# Interface Edits in a Nanobody Against Daphnia Apolipoprotein D

The target is apolipoprotein D from Daphnia, possibly a single domain of it: MRQQYRGTSAFSCFVCLLILCVTKQSVKTQVAFDAVCPDVNVVQNFDAQKYSGVWFEIESYPGMIDEFDICVSLNYTMQTDGNLQVSSSWFNTSSKVHESIQGSVRLINPSLGAKLLVTFPTSPVSQSMSTDGNFWLLETDYVNYSIVFLCLPVGSNISFQYLSYLSRERFPFAAGLNFIHQRMESLGLDRTFLKPNDQINCPFN

The starting nanobody, numbered sequentially along its chain, is: QLQLVESGGGLVQAGGSMRLSCAASRNIFNAVMGWHRQAPGKQRELVAKILAGITNYADSVKGRFTISRDNTKNTVYLQMNSLKVEDTAVYYCAAGYLIFPRDYWGQGTQVTVSS

Co-folded model of the target and the binder:
């Protein structure tokens, strides 16, 4: 009698399914691509002085930045040795503070183009396993946009890919966004995984 | 925020074995995961790191320690064999992403190797 009665009831299954359906554990995950790294070219004759200044991150693949970090910007400052320093800045909506970190930027091999090594002294774990640099500049006009890419192959036919659209404008026009997406497609990159970075709700001084 | 929680530390005899675990609060399969340690009066040092099956070890632990990960559990392990008194330290789990400007650290777990 009790065992017959203790079987899964429609009501108990309904409650369990509703609990599972309404528990939103939103985990920002980097999507592994079912593809080898695309064969991409980088910017040649990279001009560090023209690249200097502020860039706003407009869109990127997920899993690169904590979902609570909004208003991401990078400020590049040319050094006397011709390399750059970068200040990466964001607003942390969880702690309600502006955060930033300083790093150094150099070309790995100037003859191979804009494969940049970015080093953050307080982030030694992050600066890790790539021999070809952390950031590949695929395309930039220096004054409006920059397309940044990184690909790490993992096993056969799988790769981790990072794609970012950086803009000199915090709010680029919609025609500009469509142009960038067309450029990404012409470079063989999949824009459908791009997510916007919130540049609207940015507390200022 | 990514949280890292270490477990598995404690007291062990020299020559013994111990396995440390690091549970992550979110997906870590595209992160560089690592173990660092800090002995009394010493600076924190890298022990082992792993990204996508590629591993790197400090010379002092090569052949004795093995880092591994289980992506389905978001967990990283450090298998420590042939333990020496010199391995006594607080062991910290760490995570970093390829182009993220900061690393994430656990609170640490004590490993004590007695002679």
């Amino acid at each position: 009698m009790r065992q017959q009665y203790r079987g899964t009831s429609a009501f108990s299954c309904f409650v369990c399914l509703l609990i599972l359906c309404v528990t939103k554990q939103s985990v920002k995950t980097q999507v592994a691509f079912d593809a080898v790294c695309p064969d991409v070219n980088v910017v040649q004759n990279f001009d560090a002085q023209k690249y200097s200044g502020v860039w706003f991150e407009i869109e990127s693949y997920p899993g690169m930045i904590d979902e609570f970090d909004i208003c991401v910007s990078l400020n590049y400052t040319m050094q006397t040795d011709g390399n750059l320093q970068v200040s990466s800045s964001w607003f942390n909506t969880s702690s309600k503070v502006h955060e930033s970190i300083q790093g150094s930027v150099r070309l790995i091999n100037p003859s191979l183009g804009a494969k940049l090594l970015v080093t953050f002294p307080t982030s030694p774990v992050s600066q890790s396993m790539s021999t070809d640099g952390n950031f590949w500049l695929l395309e930039t006009d220096y004054v409006n946009y920059s397309i940044v890419f990184l690909c790490l192959p993992v096993g056969s036919n799988i790769s981790f890919q990072y794609l970012s659209y950086l803009s000199r404008e915090r709010f680029p026009f919609a025609a500009g966004l469509n142009f960038i997406h067309q450029r990404m497609e012409s470079l063989g990159l999949d824009r459908t995984f791009l997510k916007p970075n919130d540049q609207i709700n940015c507390p200022f001084n | 925020q990514l949280q890292l929680v270490e477990s598995g530390g404690g007291l062990v005899q020299a020559g013994g074995s111990m396995r440390l675990s690091c549970a992550a609060s979110r997906n870590i399969f595209n992160a560089v995961m690592g173990w660092h340690r800090q002995a009394p009066g010493k600076q924190r040092e890298l022990v082992a790191k792993i990204l996508a099956g590629i591993t790197n070890y400090a010379d002092s632990v090569k052949g004795r320690f093995t880092i591994s990960r289980d992506n389905t559990k978001n967990t990283v392990y450090l298998q420590m064999n042939s333990l020496k008194v010199e391995d006594t330290a607080v062991y910290y789990c760490a995570a970093g992403y390829l182009i993220f400007p900061r690393d994430y650290w656990g609170q640490g777990t004590q490993v004590t190797v007695s002679s």

All structures and binding outcomes here are computed predictions, with no measured affinities behind them.

## The loops facing target Ser128 and Met129

The first step modifies the binder through glutamate in place of Leu98, in CDR3, and predicted affinity rises. Leucine rests against target Leu150 and Leu152. Glutamate keeps both contacts and adds hydrogen bonds to target Ser128 and the Met129 backbone, which suggests that it satisfies polar groups leucine cannot. Although binder Val32 loses contact with target Val125, this design becomes the template, the best so far and the basis for further edits.

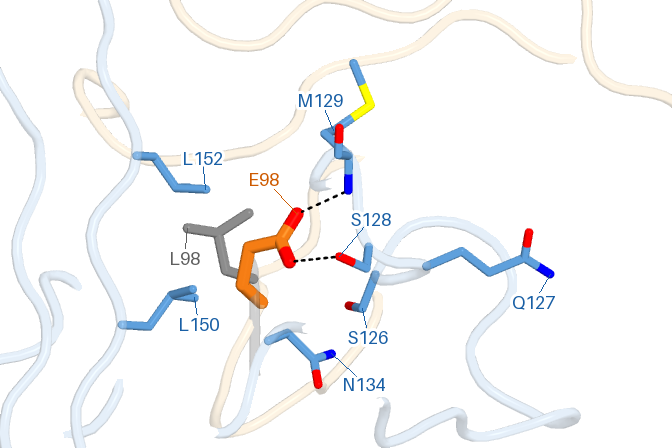
Glutamate (orange) in place of Leu98 (gray), with target residues including Ser128, Met129 and Leu152 in blue. Each close-up shows one of several predicted models, with close polar atoms joined by dashes; some don't hold up in repeat predictions, and the text doesn't count them.

For glycine in place of Asn30 in CDR1, together with glutamate in place of Leu51, threonine in place of Gly53 and aspartate in place of Asn56 in CDR2, the predicted verdict is favorable. Glu51 trades nonpolar contacts with target Met129 and Phe160 for a hydrogen bond to the Met129 backbone, while Gly30 largely withdraws from Phe160. Elsewhere, binder Glu98 gains a hydrogen bond to target Asn134, and binder Arg26 a salt bridge to target Asp66. All four edits enter the template, though none can be credited alone.

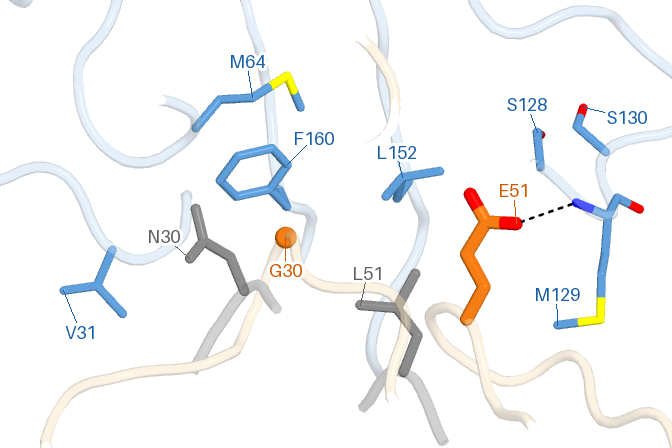
Glutamate in place of Leu51 and glycine in place of Asn30, with target Met129, Leu152 and Phe160.

The modeled complex suggests that histidine in place of Val32, methionine in place of Glu51, valine in place of Asp56 and asparagine in place of Glu98 together loosen binding greatly. His32, in CDR1, reaches the backbone of target Val125 and Gln127, but the hydrogen bonds from the two glutamates to target Ser128, Met129 and Asn134 disappear. That loss plausibly outweighs the gain, and the template stands.

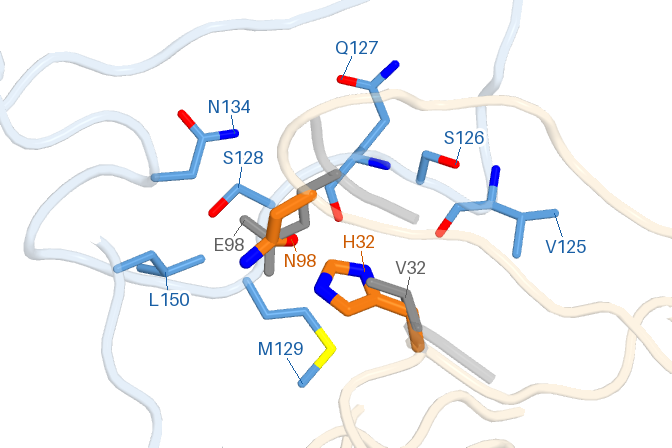
Asparagine in place of Glu98 and histidine in place of Val32, with target Val125, Ser128 and Asn134.

Against the template, tryptophan in place of Thr55 gives weaker predicted binding. Either residue at this CDR2 position only grazes target Met129, so the large ring finds little to cover. Binder Ala52 and Thr53 settle against target Val154, but binder Tyr97 loses its backbone hydrogen bond to target Ser126, a possible source of the decline.

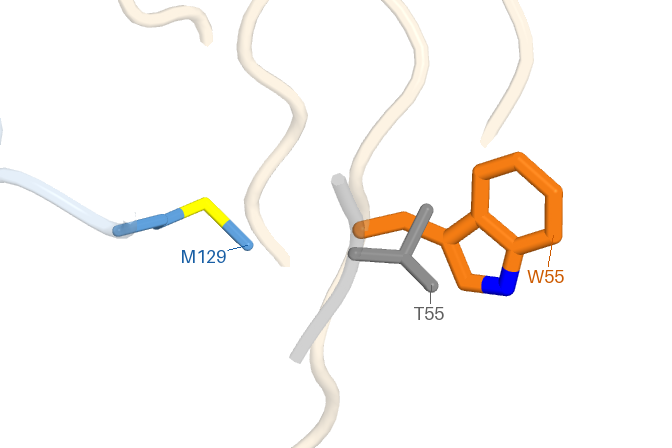
Tryptophan in place of Thr55, beside target Met129.

## CDR3 and the flank of CDR2

Within the binder, tyrosine in place of Ile54, leucine in place of Thr55, tryptophan in place of Asp56 and methionine in place of Phe100 together decrease predicted affinity. The three larger CDR2 side chains find no new partners. In CDR3, Phe100 lies against target Ile65, Val72 and Tyr162, whereas methionine meets Met64, Val72 and Trp90. A ring may fill this hydrophobic site better, although the step does not isolate that edit.

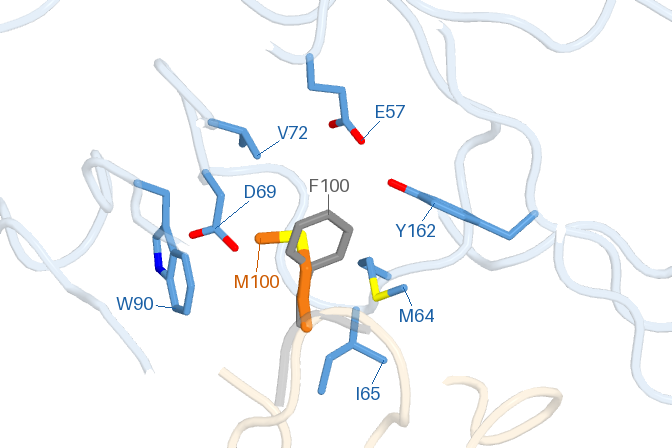
Methionine in place of Phe100, with target Met64, Ile65, Val72, Trp90 and Tyr162.

The next step introduces proline in place of Ile54, glutamine in place of Gly96, methionine in place of Tyr97 and leucine in place of Ile99, and predicted affinity falls sharply. In the template, Tyr97 contacts target Met64 and Ser126, and Ile99 lies against target Phe135, Leu150 and Tyr162. The variant cannot be placed reliably on the target, so its contacts offer no explanation.

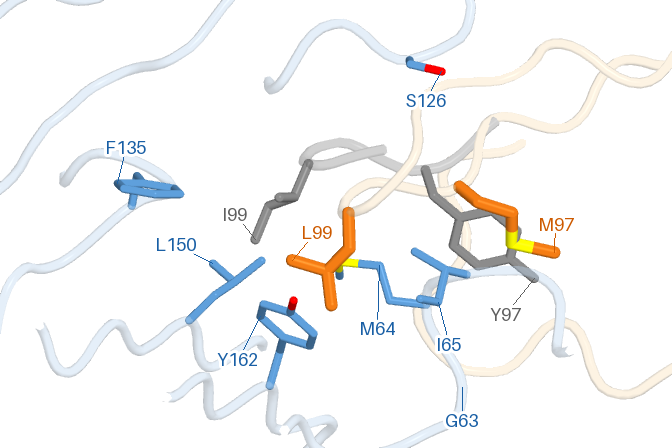
Leucine in place of Ile99 and methionine in place of Tyr97, overlaid on the template's pose near target Met64, Phe135 and Tyr162.

For serine in place of Pro101, the computed verdict is unfavorable. Both residues touch target Ile101 and Phe120, but serine gives up target Ser123, and neighboring binder Arg102 loses its salt bridge to target Asp66. Because proline restricts the backbone, it may hold CDR3 in a shape that supports both interactions.

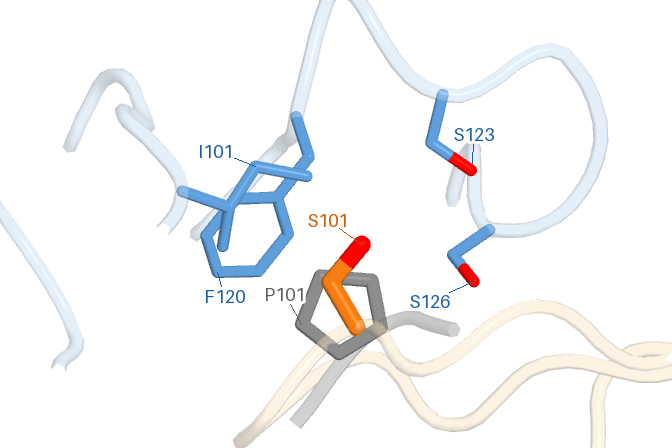
Serine in place of Pro101, with target Ile101, Phe120 and Ser123.

The model suggests that arginine in place of Glu98 loosens binding relative to the template. Arginine keeps a hydrogen bond to target Ser128 and lies along Leu150 and Leu152, but the bond to Asn134 is gone. Binder Ile99 and Phe100 also lose target Phe135 and Tyr162, respectively. The longer, positive side chain seems to fit this polar site less well, and glutamate stays.

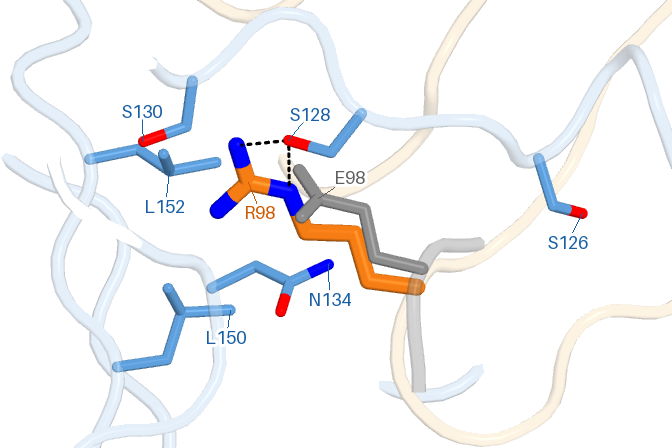
Arginine in place of Glu98, with target Ser128, Asn134, Leu150 and Leu152.

## The target strands around Pro153 and Phe160

Compared with the template, glycine in place of Ala52 gives stronger predicted binding. Neither residue does more than brush target Pro153 and Val154. The adjacent binder Thr53, however, now forms a backbone-to-backbone hydrogen bond with Pro153 and rests on Val154, so removing the methyl group probably gives CDR2 the room or flexibility to meet this strand. The edit is carried forward, despite the loss of the salt bridge from binder Arg26 to target Asp66.

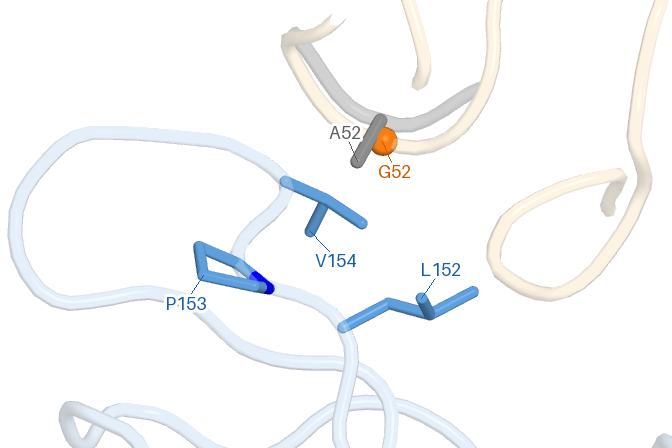
Glycine in place of Ala52, with target Leu152, Pro153 and Val154.

Within CDR1, threonine in place of Gly30 decreases predicted affinity greatly. Threonine presses against target Phe160, which glycine scarcely reaches. Yet binder Thr53 loses its backbone bond to target Pro153, and binder Ile99 exchanges target Asn134 and Phe135 for Tyr162. Added bulk here may displace the other loops, at a cost that the local contact does not repay.

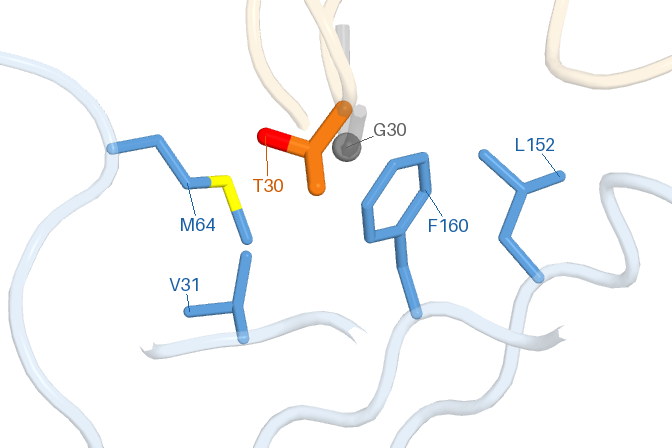
Threonine in place of Gly30, with target Leu152 and Phe160.

## The acidic patch and the Met129 edge

The binder next receives methionine in place of Asn27, tyrosine in place of Ile50, isoleucine in place of Gly52 and leucine in place of Arg102, and its predicted affinity falls steeply. No trustworthy arrangement of the complex emerges, so any explanation rests on the template. There, Arg102 forms salt bridges with target Asp66, Asp69 and Glu99, which leucine cannot replace. Isoleucine at position 52 may also crowd the target strand, but the effects cannot be separated.

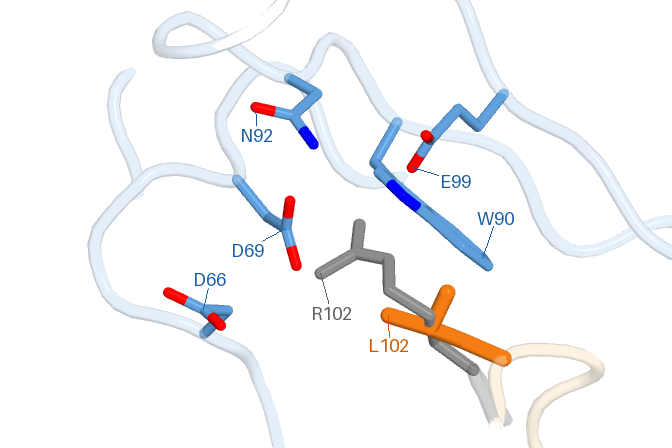
Leucine in place of Arg102, overlaid on the template's pose near target Asp66, Asp69 and Glu99.

For aspartate in place of Ile54, the predicted verdict is neutral. Isoleucine leans on target Met129, while aspartate hardly meets it, and binder Ile99 trades target Asn134 for Tyr162. The nonpolar contact at position 54 therefore appears to contribute little. The template retains isoleucine.

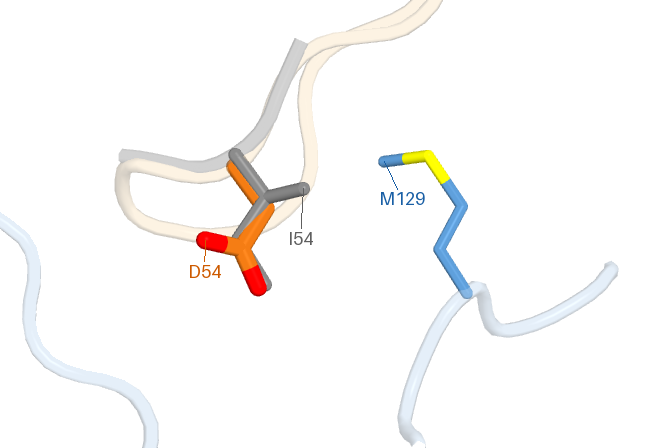
Aspartate in place of Ile54, beside target Met129.

The modeled complex suggests that serine in place of Pro101, now made in the template carrying Gly52, loosens binding greatly. The contact with target Ser123 again disappears, as does the salt bridge from binder Arg102 to target Asp66. This time binder Phe100 also parts from target Val72 and Trp90. Losses on both sides of the edit support the inference that proline organizes the loop.

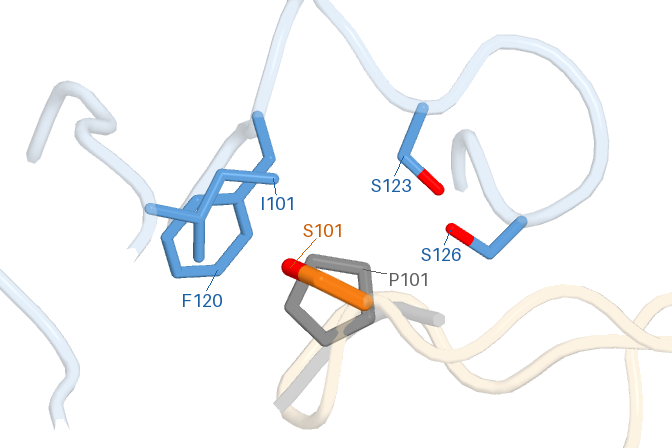
Serine in place of Pro101, with target Ile101, Phe120, Ser123 and Ser126.

## The nonpolar surfaces around target Phe160 and Met64

Set against the template, phenylalanine in place of Gly30, leucine in place of Glu51, aspartate in place of Ile54 and valine in place of Ile99 give far weaker predicted binding. Phe30 covers target Leu152, Phe160 and Gln161, but Leu51 cannot keep glutamate's hydrogen bonds to target Ser128 and Met129. The shorter Val99 loses target Met64, Asn134 and Phe135. Since Asp54 alone is neutral, the other edits are the likelier causes.

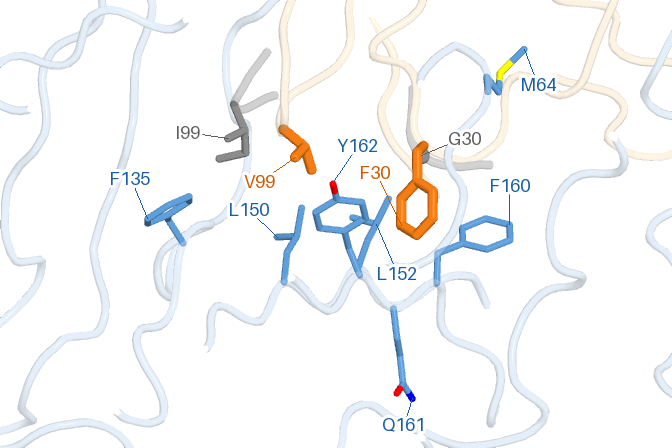
Phenylalanine in place of Gly30 and valine in place of Ile99, with target Met64, Phe135, Leu152 and Phe160.

Across the three loops, valine in place of Gly30, phenylalanine in place of Ile50, methionine in place of Thr55 and tyrosine in place of Ala95 together decrease predicted affinity. Val30 meets target Met64 and Phe160, and both its backbone and Tyr95 form hydrogen bonds to target Gln30. Binder positions 50 and 55 remain marginal, and Pro101 loses target Ser123. The contacts, mostly gains, do not readily explain the decline.

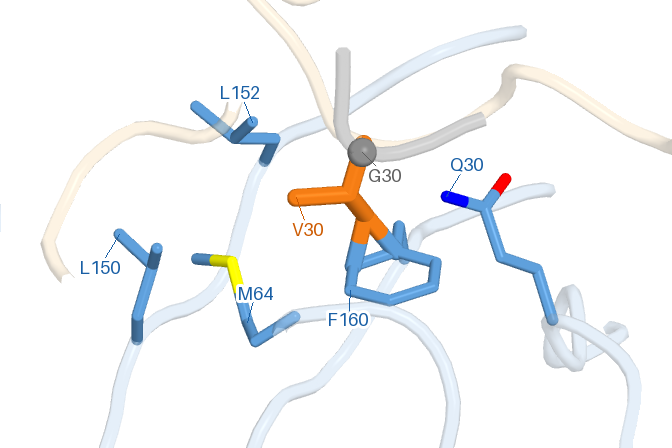
Valine in place of Gly30, with target Gln30, Met64 and Phe160.

With tyrosine in place of Phe100, the binder's predicted affinity holds about steady. The ring stays among target Met64, Ile65, Val72, Leu74 and Trp90, and the added hydroxyl forms a hydrogen bond to target Glu57. That bond may only offset the cost of taking polar groups out of water. The template keeps phenylalanine.

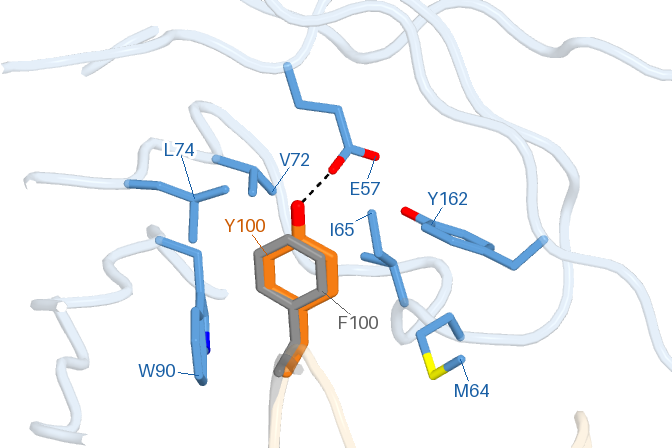
Tyrosine in place of Phe100, with target Glu57, Met64, Val72 and Trp90.

## The interface as a whole

The best design is the template established by glycine in place of Ala52. It differs from the start at Gly30, Glu51, Gly52, Thr53, Asp56 and Glu98, and is predicted to bind far better, although confidence in its modeled interface is only moderate.

Its sequence is: QLQLVESGGGLVQAGGSMRLSCAASRNIFGAVMGWHRQAPGKQRELVAKIEGTITDYADSVKGRFTISRDNTKNTVYLQMNSLKVEDTAVYYCAAGYEIFPRDYWGQGTQVTVSS

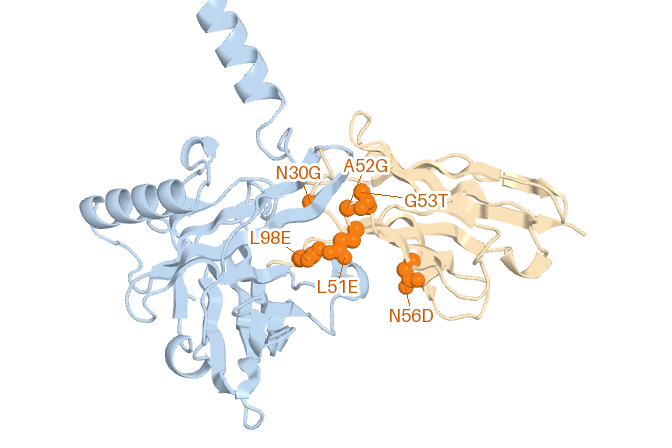
The final complex, with the target pale blue, the binder pale orange and the side chains that differ from the start as orange spheres.

The predictions favor a binder whose CDR3 carries most of the interface. Isoleucine at position 99 and an aromatic ring at 100, either phenylalanine or tyrosine, meet the hydrophobic surface around target Met64, Trp90 and Phe135. Proline at 101 appears to shape the loop, and arginine at 102 complements target Asp66, Asp69 and Glu99. Glutamates at binder positions 98 and 51 supply hydrogen bonds around target Ser128, Met129 and Asn134. The case for positions 51, 99 and 102 is less direct, since they change only alongside other edits.

Near the target strands, the predictions favor glycine at binder positions 30 and 52, which seems to let the backbone of Thr53 pair with target Pro153. They disfavor added bulk at position 30, serine at 101 and replacement of either glutamate, and they give no support to large side chains at 55 and 56, which scarcely reach the target. A new local contact tends to be a poor trade in these models when it comes with the loss of established interactions in CDR2 or CDR3.